Engineer: The target is the guanylate kinase-like domain of mouse MAGUK p55 subfamily member 7: YRLIVLVGPVGVGLNELKRKLLMSDAQHYGVIVPHTTRARRSQESDGVEYIFISKHLFETDVQINKFIEYGEYKNNYYGTSIDSVRSVLAKNKVCLLDVQPHTVKHLRTLEFKPYVIFIKPPSIERLRETRKNAKIISSRDDQGTAKPFTEEDFQEMIKSAQIMESQYGHLFDKIIINDDLTVAFNELKTTFD

The starting nanobody is: QLQLVESGGGLVQPGGSLRLSCEASGFVAALITSYWYRQAPGKQRELVAFIKELGSTGYADSVKGRFTISRDNAKNTVYLQMNSLRPEDTAIYYCVTEFDLLGLYPKYWGKGTPVTVSS

Backbone model:
Amino acid sequence: YRLIVLVGPVGVGLNELKRKLLMSDAQHYGVIVPHTTRARRSQESDGVEYIFISKHLFETDVQINKFIEYGEYKNNYYGTSIDSVRSVLAKNKVCLLDVQPHTVKHLRTLEFKPYVIFIKPPSIERLRETRKNAKIISSRDDQGTAKPFTEEDFQEMIKSAQIMESQYGHLFDKIIINDDLTVAFNELKTTFD
Amino acid sequence: QLQLVESGGGLVQPGGSLRLSCEASGFVAALITSYWYRQAPGKQRELVAFIKELGSTGYADSVKGRFTISRDNAKNTVYLQMNSLRPEDTAIYYCVTEFDLLGLYPKYWGKGTPVTVSS
């Protein structure tokens, strides 16, 4: 497989698992560089943190379906492009990508042939124990600010996982429960090489 | 692919009622928080109401007791029932959702439906 796709509810640990897999073998694995219309900061380099483009070009690229996912944040567009996936594959790397569940079917092509892994939460009791000192980025009232998990966050995670599995389960190639991060990462790693 | 289609806007007298609908296609609305925002002429966009995955709701102070947000999961549709409408409620009303993308939660906006409250 040249494309590994992670799917799961908010807060389940997708980014943490993706980063651990990337860091375990950065010569073998790669991640995409996203696009944005916001101005580059002085410490940033084009093509490193983001590919910086104009709003007009972004909107044109939206119309011709160049973005896998995109949206507006603080009056700027952000997106993950199909060409960024191709760029990782052109370097003979396995691309690591996390997407919304509704996006998965659009990646199932002869070009990509993704391996799709659903990361499922453990029981709510285990969430209370394992995430009590962790932080989540939850957008609603906080606009991307890291906050401690609430009981509502745990219940939303469990409900979202149930809906994702019910509605999209036919698209998943493997299910991994992220109870203990190290155990889940080792399961993820032993699946690939 | 993703679409948010608002409907139900129009012209109404003060004290009247309207029900706005937002039909989602290409994703499951129950997986995420849904919002209604509005923008009056010359003003910034403002949050009106939201409904979370578990069904809990919240409202701007200016609409509490008059507006009700709800969701029909079978129709994948979010509603805004607007009662006791006032001229100050005149705005374009937007259905909004958001997805975790890069940890930023960028918003995806509908095209909007205009609401005018005048005699």

Analyst: All structures and binding effects here are predictions rather than measurements, and may be mistaken.

Engineer: The first candidate combines A30->F and Y105->N in the binder. A30 in CDR1 grazes target I163, while Y105 in CDR3 rests against target V10, I137 and S139 and hydrogen-bonds to the I137 backbone. What happens?

Analyst: Predicted affinity falls sharply, and no reliable binding pose emerges. Losing the tyrosine ring could be responsible, as could added bulk at position 30. Neither mutation is kept.

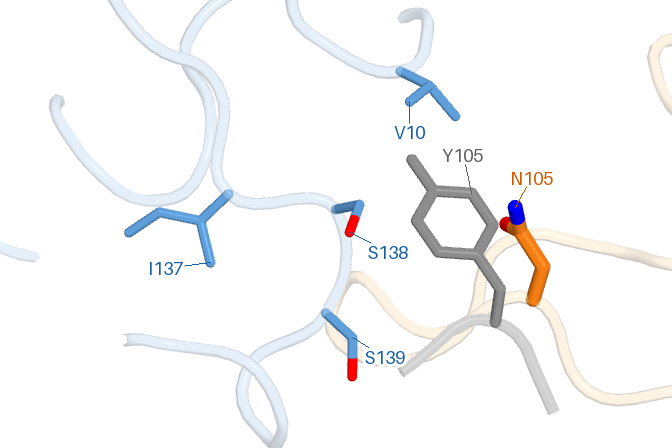
Binder Y105->N near target V10, I137, S138 and S139, with the old side chain gray, the new one orange and target residues blue. Throughout, dashed lines are the polar contacts of just the one model drawn; the discussion ignores those that don't recur across predictions.

Engineer: Binder F99 in CDR3 lies against target Q100 and H102. What about F99->Y?

Analyst: The modelled interaction gets much weaker, so F99 stays. The binder's placement becomes uncertain, but the site may lack room or a partner for the added hydroxyl.

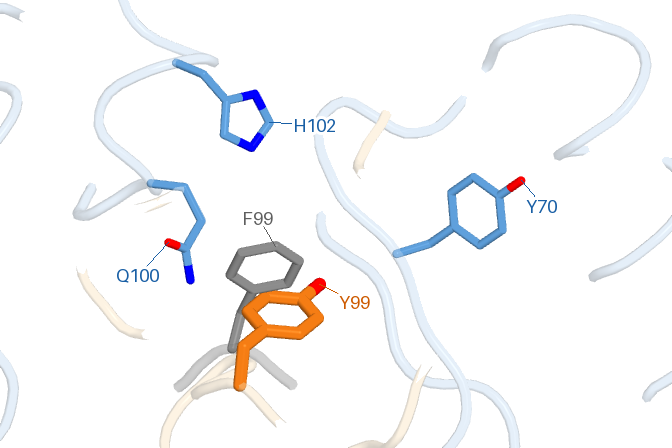
Binder F99->Y with target Y70, Q100 and H102.

Engineer: And K107->N? This CDR3 lysine shares a backbone-to-backbone hydrogen bond with target E72.

Analyst: It is predicted to be strongly deleterious and is dropped. No dependable complex emerges. Asparagine could make the same backbone bond, so that contact doesn't explain the loss.

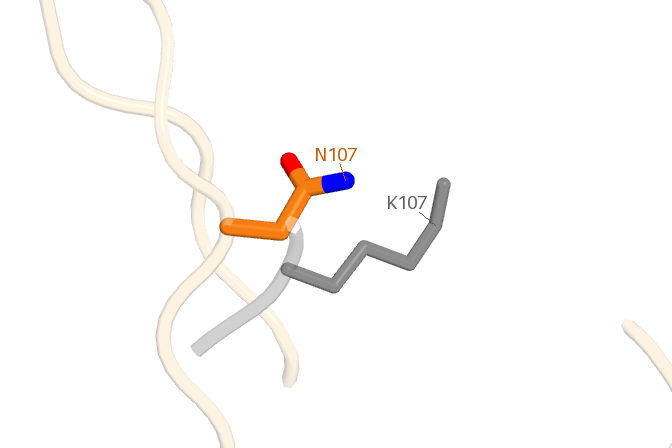
Binder K107->N, with the old binder overlaid on the new pose.

Engineer: How does F99->I fare, replacing the ring beside target Q100 and H102?

Analyst: The modelled interface deteriorates severely, and the parent sequence stands. There is no trustworthy pose to inspect, though a branched side chain may be a poor substitute for a flat ring, even when both are hydrophobic.

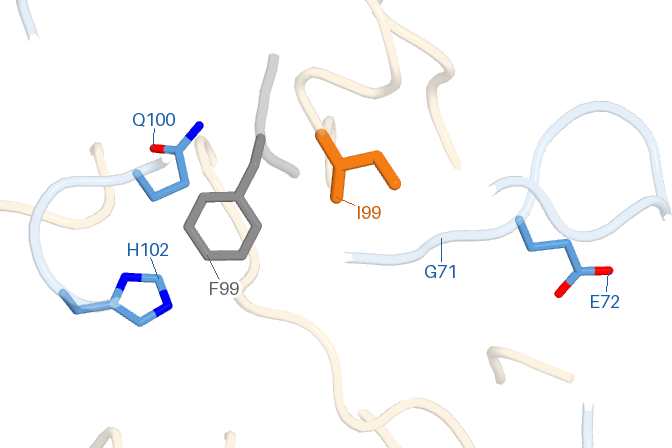
Binder F99->I with target G71, E72, Q100 and H102.

Engineer: Next come G26->T and Y35->W in CDR1. The original residues brush target H102 and R140, respectively.

Analyst: Predicted affinity falls steeply, so both are discarded. The binding geometry is unresolved. Either larger residue might disturb the loop, but their effects can't be separated.

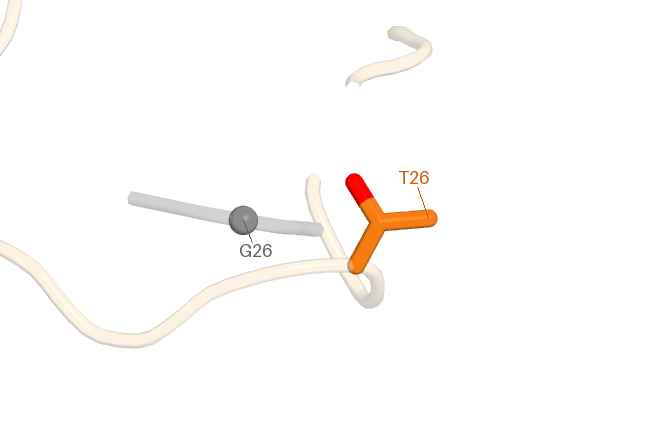
Binder G26->T, with the old binder superimposed on the new pose.

Engineer: What if F99->T puts a small polar residue where the ring meets target Q100 and H102?

Analyst: The modelled interaction gets far weaker, without a convincing pose, and the starting design remains the parent sequence. Alongside tyrosine and isoleucine, this suggests the site prefers phenylalanine's particular shape and nonpolar tip.

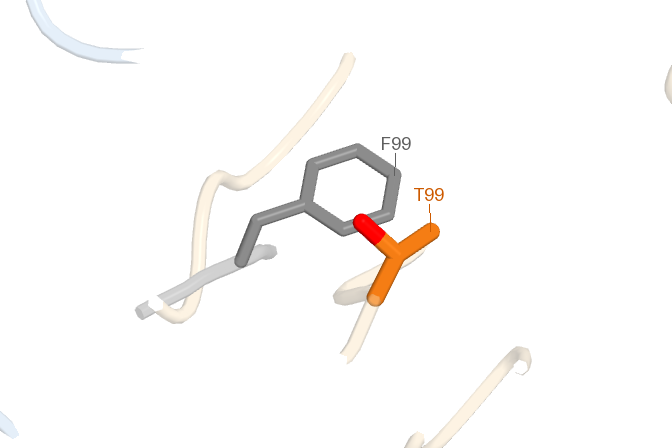
Binder F99->T, with the old binder aligned to the new pose.

Engineer: Binder P106 in CDR3 sits against G71, E72 and Y73 on a target strand. What does P106->V do?

Analyst: Predicted affinity rises, and this becomes the parent sequence. Valine keeps contact with target G71 and E72, while binder V28 gains target Q167. Valine favors an extended backbone, which may suit a segment running beside a strand.

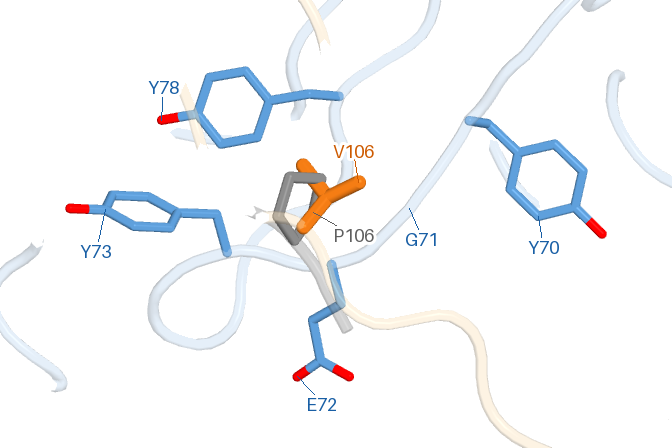
Binder P106->V with target Y70, G71, E72, Y73 and Y78.

Engineer: Now take Y105->P with V106->F. Binder Y105 touches target V10 and I137 through S139, and V106 meets target G71 and E72.

Analyst: The modelled interface deteriorates, so neither carries forward. Proline touches target Y73 and S139, and phenylalanine meets target G71, Y73 and Y78. Losing tyrosine's packing on target V10 and its hydrogen bond to the I137 backbone may matter, though either mutation could be at fault.

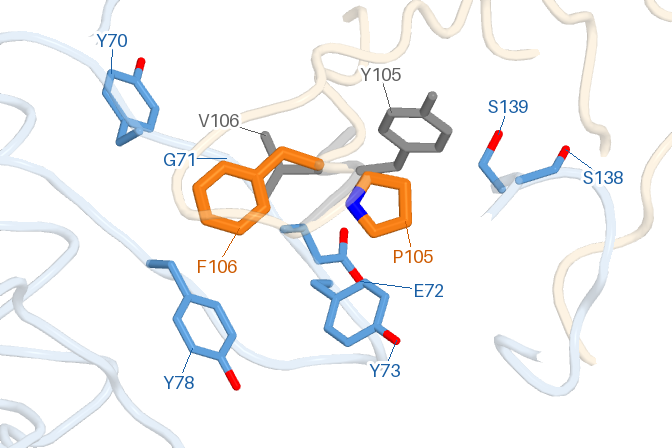
Binder Y105->P and V106->F with target Y70 through Y73, Y78, S138 and S139.

Engineer: In CDR2, L54 leans on Q155, E156 and K159 of a target helix. How about L54->N?

Analyst: That is predicted to be deleterious, and leucine stays. Asparagine hydrogen-bonds to target E152, but the packing disappears, and binder K52 loses its salt bridges to target E152 and E156. Leucine probably suits the hydrocarbon portions of these polar side chains.

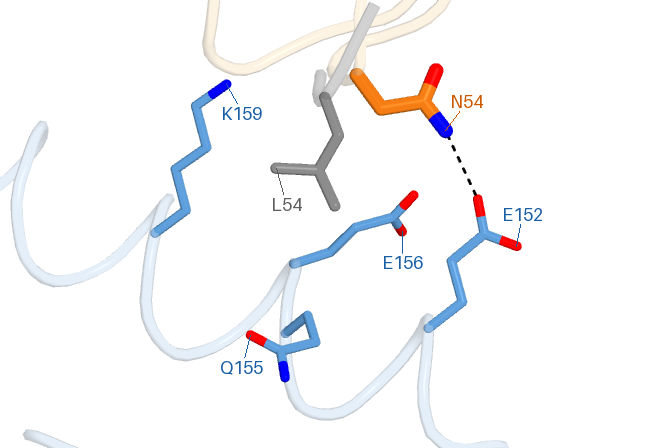
Binder L54->N with target E152, Q155, E156 and K159.

Engineer: Another CDR2 candidate pairs E53->I with S56->R. Binder E53 lies against target E156 and hydrogen-bonds to target S160, while binder S56 hydrogen-bonds to target E152.

Analyst: The modelled interaction gets stronger, and both join the parent sequence. Isoleucine contacts target E156 without charge repulsion, and arginine forms a salt bridge with target E152. Both plausibly suit this acidic helix, although neither can be credited alone.

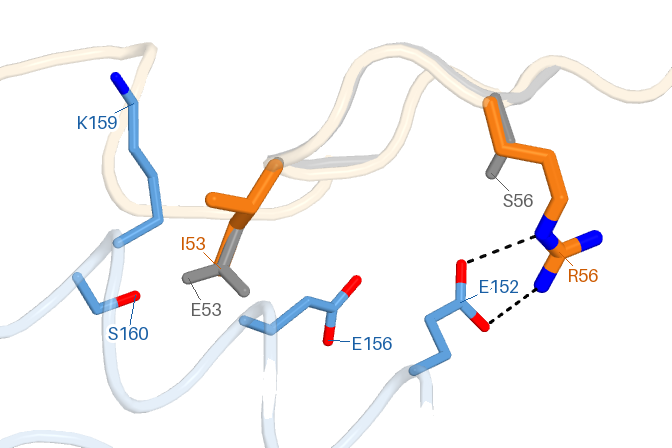
Binder E53->I and S56->R with target E152, E156, K159 and S160.

Engineer: What about G103->H and V106->L in CDR3? Glycine lightly contacts target S138, R140 and Q143, and valine adjoins target G71 and E72.

Analyst: The pair is predicted to be neutral and isn't adopted. Histidine hydrogen-bonds to target N15 and, backbone to backbone, to target R140. Leucine touches target G71 and Y78. Losses elsewhere, including binder Y105's contact with target V10, may offset the gains.

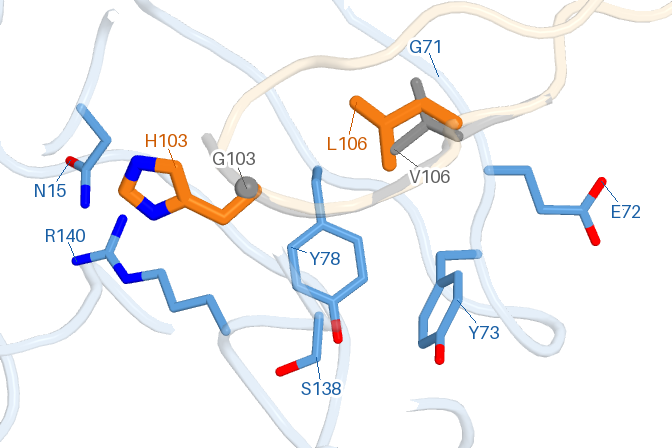
Binder G103->H and V106->L with target N15, G71, E72, Y73, Y78, S138 and R140.

Engineer: L31 in CDR1 nestles against target S160, I163 and M164. Does L31->F change anything?

Analyst: Predicted affinity holds about level, and L31 is retained. Phenylalanine makes no consistent target contact, but binder F27 now reaches target I163, so the loop may compensate by rearranging.

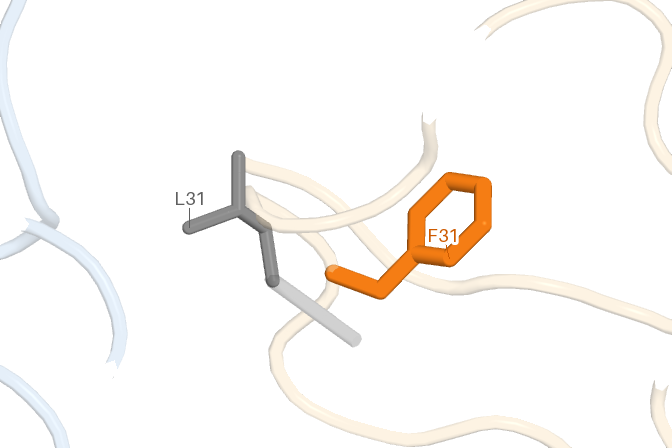
Binder L31->F, with the old binder overlaid on the new pose.

Engineer: Consider L104->P with V106->M. Binder L104 touches target Y73, Y78, R140, D141 and Q143, while V106 contacts target G71 and E72.

Analyst: Predicted affinity falls, leaving the parent sequence unchanged. Proline meets target I136 and S138, with a backbone hydrogen bond to R140. Methionine extends to target Y73, Y78 and R140, but binder R45 loses its salt bridge to target E72. Proline may constrain the loop unfavorably, though its effect isn't isolated.

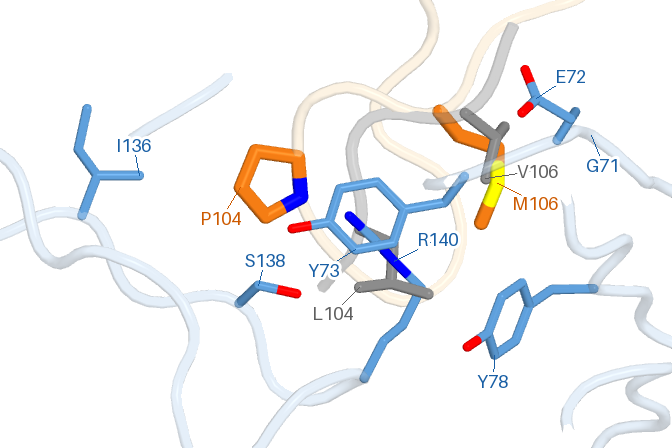
Binder L104->P and V106->M with target G71, E72, Y73, Y78, I136, S138 and R140.

Engineer: F27 in CDR1 rests on target H102. What follows from F27->S?

Analyst: The modelled interaction is essentially unchanged, so F27 remains. Serine hydrogen-bonds to target Q167 and, through its backbone, to target Y168, while binder V28 loses contact with both. New polar contacts may balance the lost packing.

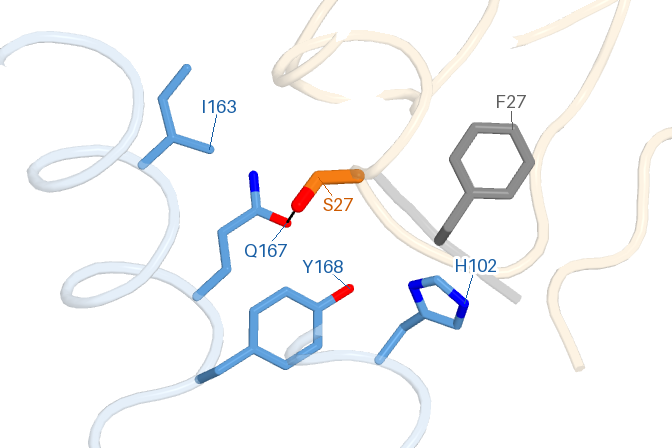
Binder F27->S with target H102, I163, Q167 and Y168.

Engineer: And I32->Y? This CDR1 isoleucine has no persistent contact with the target.

Analyst: The modelled interface improves, and the mutation is kept. Tyrosine lies against target Q100 and hydrogen-bonds to it, while binder F99 regains contact with target H102. The longer side chain and its hydroxyl probably reach a partner that isoleucine cannot.

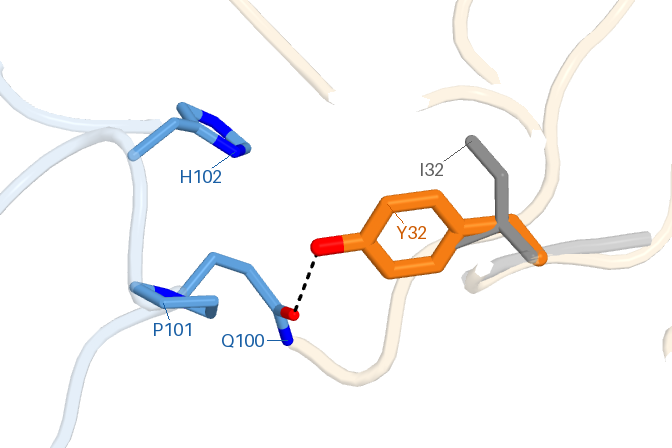
Binder I32->Y with target Q100, P101 and H102.

Engineer: Which design ranks highest overall?

Analyst: The one carrying I32->Y, E53->I, S56->R and P106->V. It has a confidently modelled interface and far higher predicted affinity than the start: QLQLVESGGGLVQPGGSLRLSCEASGFVAALYTSYWYRQAPGKQRELVAFIKILGRTGYADSVKGRFTISRDNAKNTVYLQMNSLRPEDTAIYYCVTEFDLLGLYVKYWGKGTPVTVSS

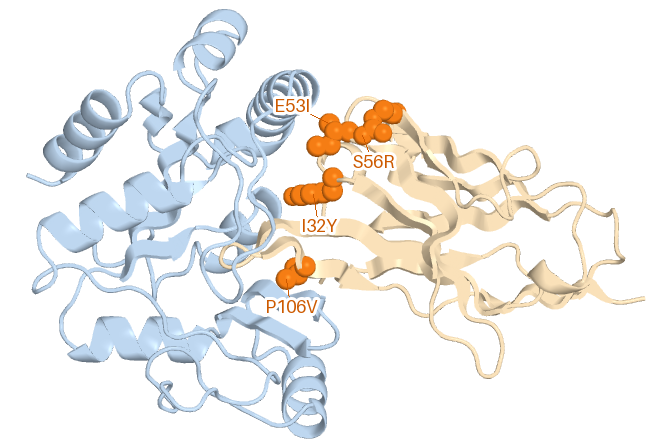
The final complex, with the target pale blue, the binder pale orange and side chains that differ from the start as orange spheres.

Engineer: So what does this target want from a binder?

Analyst: The predictions favor aromatic side chains around target Q100 and H102, specifically binder F99 and Y32. Along the target strand from E69 to Y73 and nearby Y78, they favor a largely hydrophobic CDR3, with L101, L104 and V106, plus K107 pairing its backbone with target E72. Binder Y105 covers target V10.

At the acidic target helix bearing E152 and E156, they favor positive binder residues at 52 and 56 and hydrophobic ones at 53 and 54. Binder positions 27 and 31 appear more tolerant.

In the binder, the predictions argue against tyrosine, isoleucine or threonine at 99, asparagine at 54 or 107, and proline at 106. Negative charge at 53, proline at 104 and replacing Y105 also look unfavorable, although that evidence comes only from paired mutations.